The starting design is a 67-residue minibinder whose two helices lie against TsaE, a tRNA threonylcarbamoyladenosine biosynthesis protein from Candidatus Azambacteria.

Starting binder: DELSEIARAMREIMEDFYDEYAEELRRNGGDGEDAEDRLREIREMLEELFEVWKEWQERRLERRRRQ

Target: MNIIVTKSAEETKIVAKLFAEMLAQEMTAQGAVVVALDGALGAGKTTFAQGFAEGLGVKEKVKSPTFVLMHKHVLKGTSKKSQVKKYKYFYHADCYRLESEKDVSAIGLDEVMQDPENIVLVEWARRIKKAMPKDTIRVKFSYINGQTRKINFN

The second helix supplies most of the interface. Its Leu49, Val52, Trp53 and Trp56 cover a hydrophobic stretch that includes target Ile4, Leu18, Phe19, Met22 and Leu23, while its Arg60 and Arg63 pair with target Asp135. The first helix runs alongside, from target Ile14 to Met27. All structures and binding outcomes here are computer predictions, with nothing measured. Each design is built on the best one so far, which I call the baseline.

The first design combines E12R, L61G and Q67E. Glu12 has no steady partner, Leu61 rests on target Thr28, and Gln67 grazes target Gln30. The set is predicted to be deleterious. None of the new residues holds a contact, and glycine may cost both packing and helix stability.

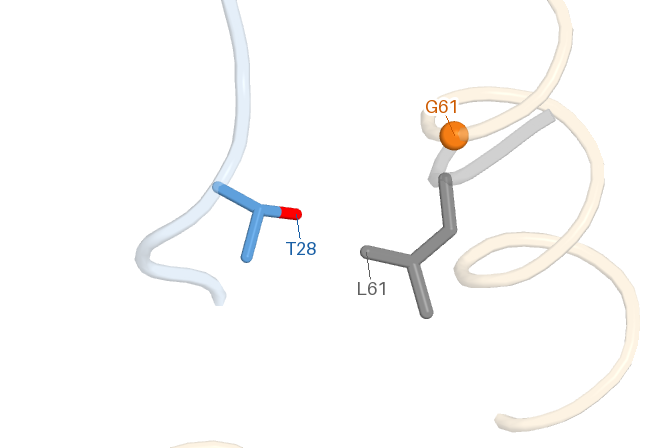
L61G beside target Thr28, with the old side chain in gray, the new residue in orange and the target in blue. Here and below, any dashes link polar atoms that lie close in one sampled model; the discussion ignores those that don't recur across predictions.

I13V trims a first-helix residue that leans on target Gln25. It scores above the starting design and becomes the baseline. Valine keeps that contact, while binder Met14 and Phe17 gain target Met22 and Glu21 respectively, so the smaller side chain may let the helix settle better.

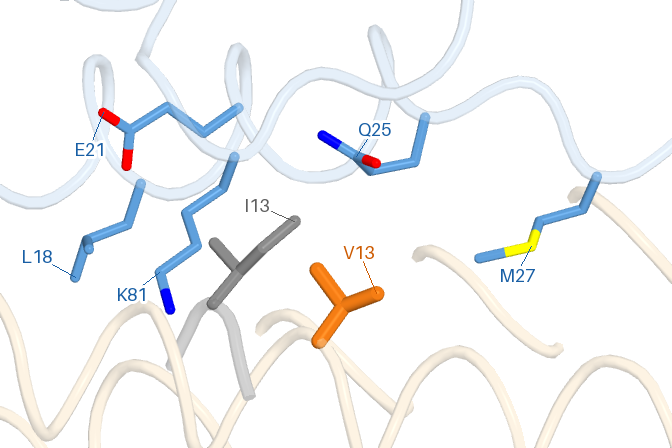
I13V among target Leu18, Glu21, Gln25 and Met27.

E2Y and M45Y replace a glutamate that skims target Thr28 and a methionine lying on target Glu11 and Val15. The pair scores below the baseline. Tyr2 meets target Thr28, and Tyr45 hydrogen-bonds to target Glu11 and the Val5 backbone. However, binder Arg60 loses its bonds to the target backbone, which may outweigh those gains.

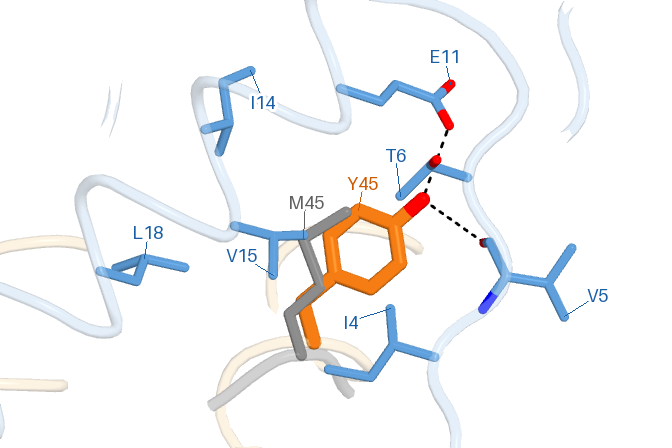
M45Y with target Ile4, Val5, Glu11 and Val15.

A9Q lengthens an alanine that sits against target Met27. It is predicted to be damaging. Glutamine finds no lasting partner, suggesting that a long polar side chain is a poor substitute for this small nonpolar contact.

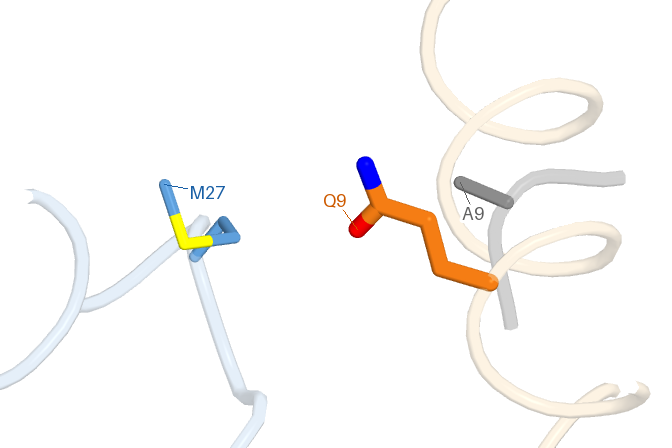
A9Q next to target Met27.

R38D, E48W and R59T come together. In the baseline, Arg38 forms a salt bridge with target Glu10, Glu48 hydrogen-bonds to target Asn2 and touches Ile4, and Arg59 brushes target Asp135 and Thr136. The design scores far below the baseline and cannot be placed reliably on the target. The charge reversal and the bulky tryptophan are both plausible causes.

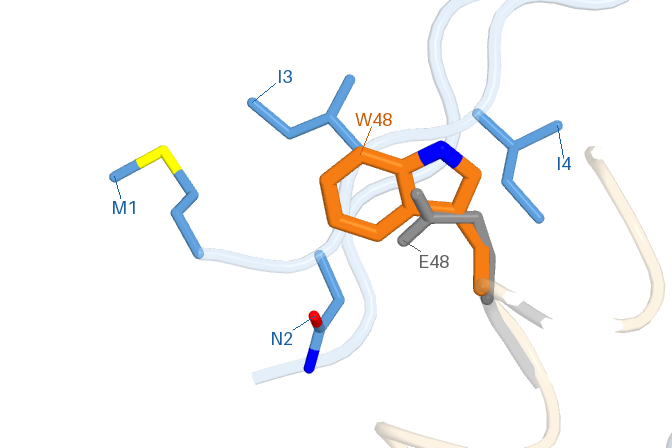
E48W near target Met1, Asn2, Ile3 and Ile4.

R64L changes an arginine that only just reaches target Gln30. It is predicted to be strongly deleterious. Leucine settles on target Thr28 and other contacts appear, while binder Trp53 loses target Met27. These changes do not explain so large a drop.

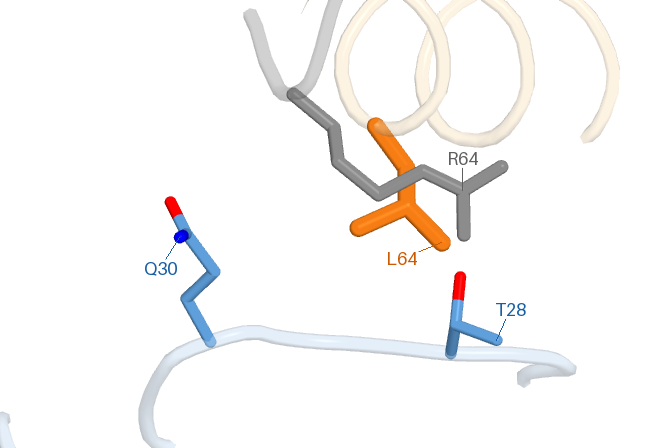
R64L with target Thr28 and Gln30.

Next come W56V, R60Q and R63K. Trp56 covers target Leu23, Val33 and Ile137 and bonds to the Asp135 backbone. Both arginines pair with that aspartate, and Arg60 also bonds to the backbone of target Gly31 and Ala32. The combination is predicted to be severely damaging. Lys63 keeps its salt bridge, but Val56 retains only target Ile137 and Gln60 makes only glancing contacts, so lost burial and lost polar bonds probably both contribute.

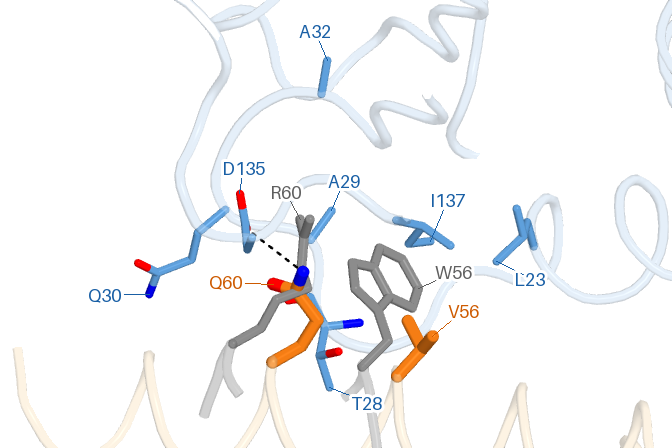
R60Q and W56V with target Leu23, Gln30, Asp135 and Ile137.

E2Q, E48K and R60V alter the residues near target Thr28, on target Asn2 and Ile4, and between the target's Gly31 loop and Asp135, respectively. The design scores below the baseline. Gln2 and Val60 hardly engage, and Lys48 keeps its packing but loses the hydrogen bond. Valine cannot reproduce arginine's polar bonds, which is likely part of the cost.

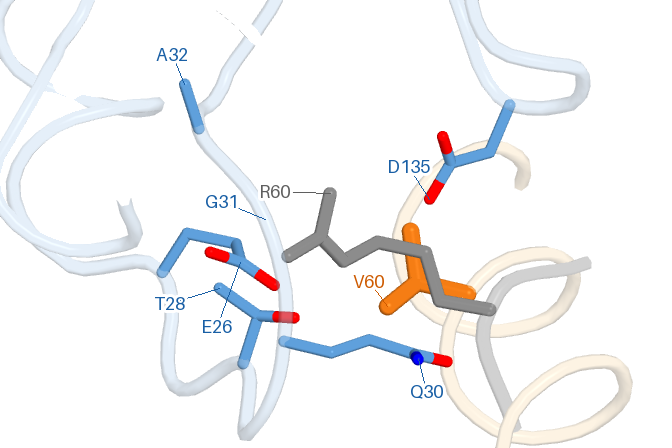
R60V facing target Glu26, Gly31, Ala32 and Asp135.

M10I, L46F and F50L exchange one set of hydrophobic residues for another. Met10 spans target Met22, Gln25 and Met27, Leu46 meets target Leu18, and Phe50 grazes target Met22. The result scores far below the baseline. The binder shifts and Ile10 keeps only target Met22, while the other two positions gain nothing. Shape appears to matter beyond hydrophobicity.

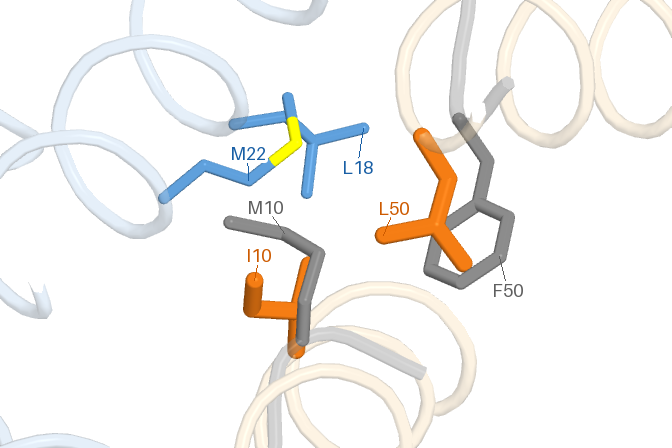
M10I and F50L near target Leu18 and Met22, with the old binder overlaid on the new pose.

M10I is then paired with R60Y, changing that same methionine and the arginine bridged to target Asp135. This is predicted to be highly deleterious. In a shifted pose, Ile10 lacks target Met27, and Tyr60 lies along target Met27 to Ala29 and Asp135 without the salt bridge or backbone bonds. Either replacement could be responsible.

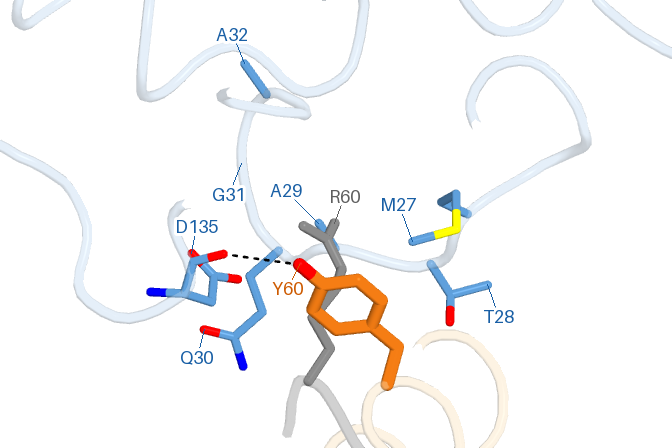
R60Y alongside target Met27, Thr28, Ala29 and Asp135.

A9V and Q57K replace the alanine on target Met27 and a glutamine lightly touching target Met27 and Thr28. The pair is predicted to be neutral, so the baseline stays. Lys57 gains a salt bridge to target Glu26 while Val9 loses its contact, and the effects may cancel.

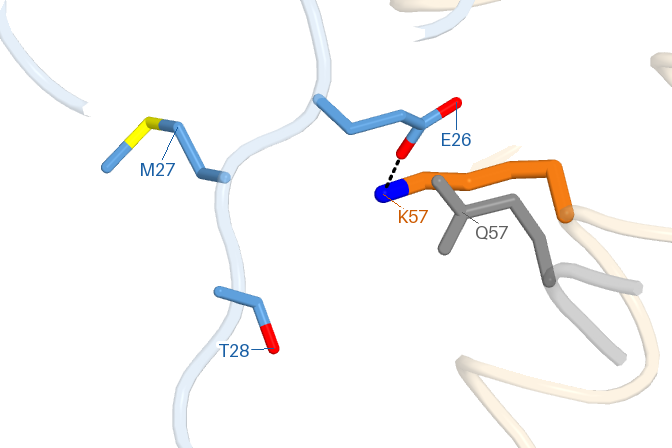
Q57K with target Glu26, Met27 and Thr28.

L49V and W53Y shrink two central residues. Leu49 contacts target Ile4, Val15, Leu18, Phe19, Met22 and Phe153, and Trp53 lies on target Met22 and Met27. The pair is predicted to be strongly advantageous, and both are carried forward. The binder shifts, with Val49 still on target Ile4, Val15, Leu18 and Phe19 and Tyr53 on target Met22 and Leu23. Binder Phe17 also gains target Ile14 and Lys17. Less central bulk may seat both helices better, though the credit cannot be divided.

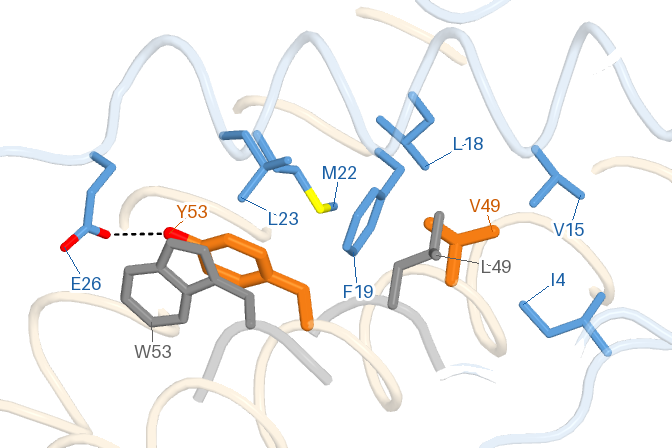
L49V and W53Y against target Ile4, Val15, Leu18, Phe19, Met22 and Leu23.

V52L enlarges a valine that touches target Asn2 and Phe153. It scores far below the new baseline. Leucine keeps the asparagine but loses the phenylalanine, so the longer side chain probably fits poorly against these strands.

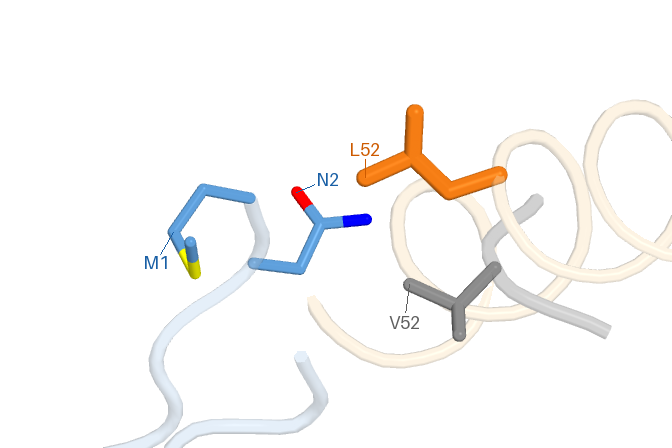
V52L near target Met1 and Asn2, with the old binder overlaid on the new pose.

V13N and R59Q affect loosely engaged residues, with Val13 now skimming the target helix around Glu21 and Arg59 near target Asn2 and Asn154. The pair is predicted to be tolerated, without gain, and is not kept. The pose shifts, and Asn13 and Gln59 hydrogen-bond to target Lys81 and Asn2 respectively. Packing lost by binder Met10 and Phe17 may offset those bonds.

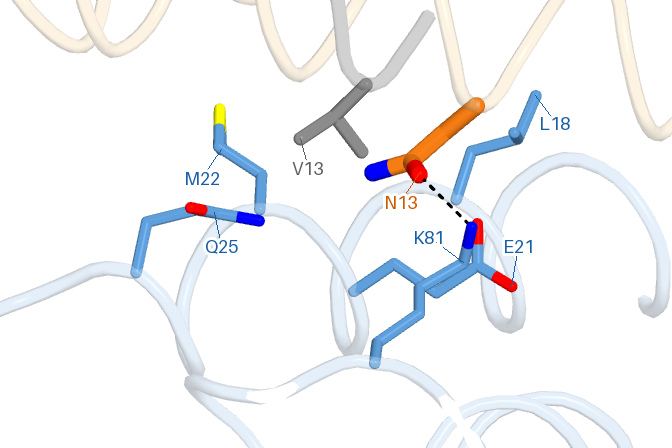
V13N among target Glu21, Met22, Gln25 and Lys81.

Y53R puts a charge in place of the ring covering target Met22 and Leu23. It is predicted to be very damaging. The binder adopts a different pose, with Arg53 bonding to the backbone of target Asp135 and Thr136. The original nonpolar patch presumably offers little to compensate a buried charge.

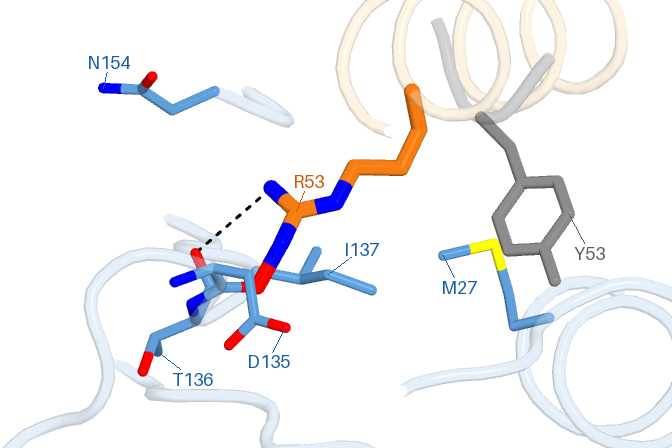
Y53R with target Met27, Asp135, Thr136 and Ile137, the old binder overlaid on the new pose.

V49M lengthens the valine nestled among target Ile4, Val15, Leu18 and Phe19. It scores far below the baseline. Methionine keeps those partners and adds target Phe153, but binder Met14 loses target Leu18 and binder Phe17 loses target Glu21. Extra bulk here may prop the first helix away.

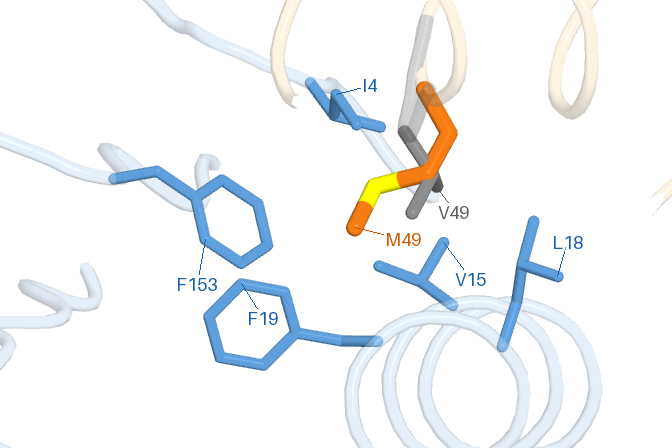
V49M amid target Ile4, Val15, Leu18, Phe19 and Phe153.

I42W, L46Y and V49Y introduce aromatics where Ile42 brushes target Ile14, Leu46 rests on target Leu18, and Val49 fills the central patch. The set is predicted to be severely deleterious. No dependable binding arrangement emerges, and overcrowding is a reasonable guess.

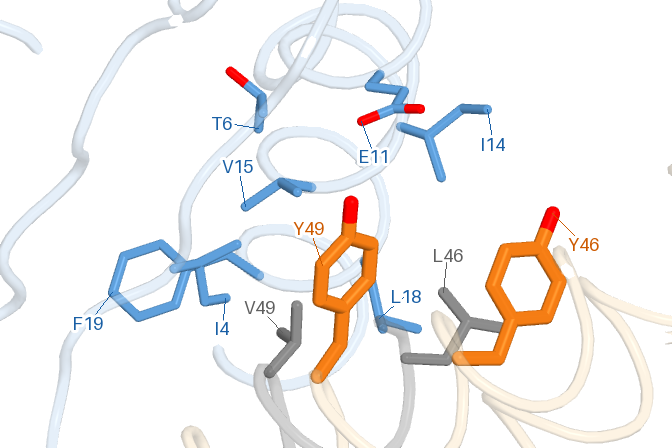
V49Y and L46Y with target Ile4, Ile14, Val15, Leu18 and Phe19.

I6E, E55S and Q57Y sit around the rim. By now Ile6 has no steady partner, Glu55 grazes target Met1 and Asn2, and Gln57 hydrogen-bonds to target Glu26. The design is predicted to be beneficial and becomes the baseline. Tyr57 lies against that glutamate, while Glu6 and Ser55 make only faint contacts. The ring's packing may help, as may making an unused hydrophobic position polar, but neither is tested alone.

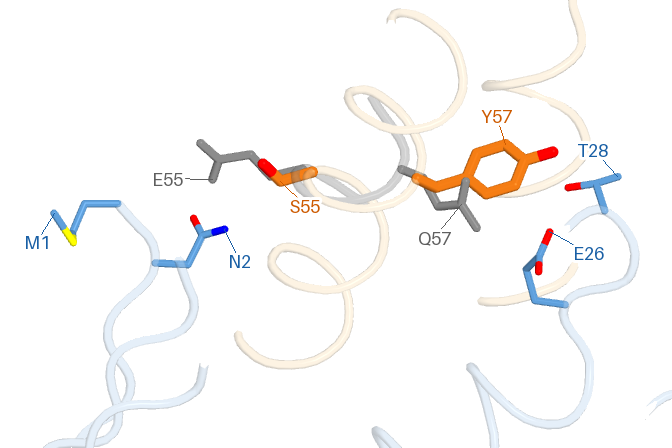
Q57Y and E55S with target Met1, Asn2, Glu26 and Thr28.

F17D and F50M remove two rings, Phe17 across target Ile14, Lys17, Leu18 and Glu21, and Phe50 on target Met22. The pair scores far below the baseline. In a different pose, Asp17 pairs with target Lys81 but sits near the like charge of target Glu21, while Met50 reaches target Phe19, Met22, Leu23 and Met27. Losing the aromatic cover on the target helix is a likely cost.

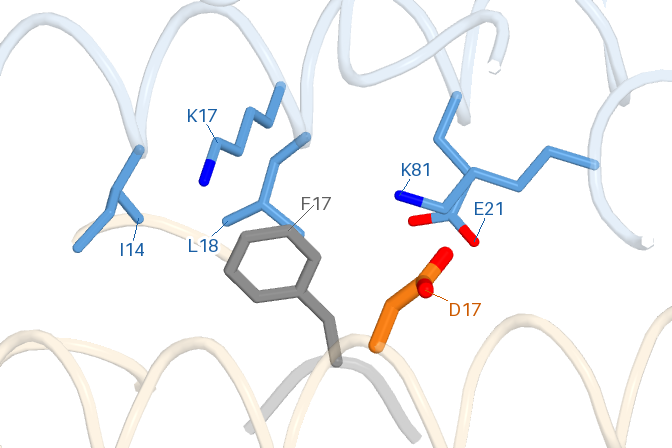
F17D among target Ile14, Lys17, Leu18, Glu21 and Lys81.

The best design overall carries I6E, I13V, L49V, W53Y, E55S and Q57Y. It scores far above the start, and its interface is predicted with confidence.

Final binder: DELSEEARAMREVMEDFYDEYAEELRRNGGDGEDAEDRLREIREMLEEVFEVYKSWYERRLERRRRQ

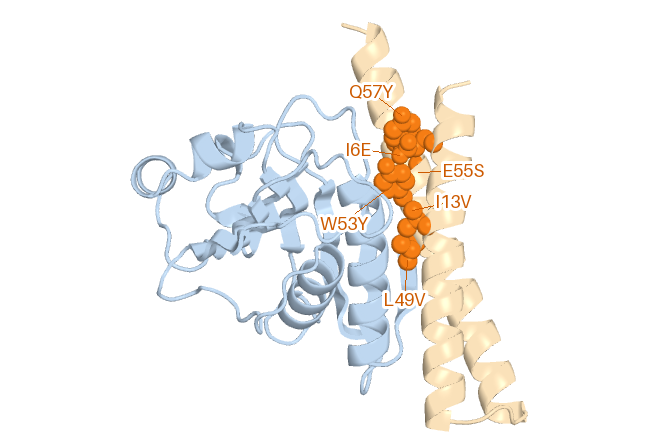
The final complex, with the target in pale blue, the binder in pale orange and the changed side chains as orange spheres.

The predictions favor a binder with compact side chains at the center and aromatic rings nearby. Valine suits binder positions 49 and 52, over target Ile4 and Phe19, and lengthening either alone is heavily penalized. Binder Tyr53 covers target Met22 and Leu23, Trp56 reaches target Leu23 and Ile137, and Phe17 spans the target helix around Leu18. Binder Met10, Met45 and Leu46 add nonpolar support, and valine is preferred to isoleucine at position 13.

Toward the end of the second helix, the favored design has Tyr57 and Arg60 against target Glu26 and Arg63 by target Asp135, and it retains Arg64. Every design that replaces Arg60 scores lower, although each has other changes too. The predictions argue against crowding the center, putting charges in place of the rings at 17 and 53, and assuming that an added contact helps when it may cost packing elsewhere.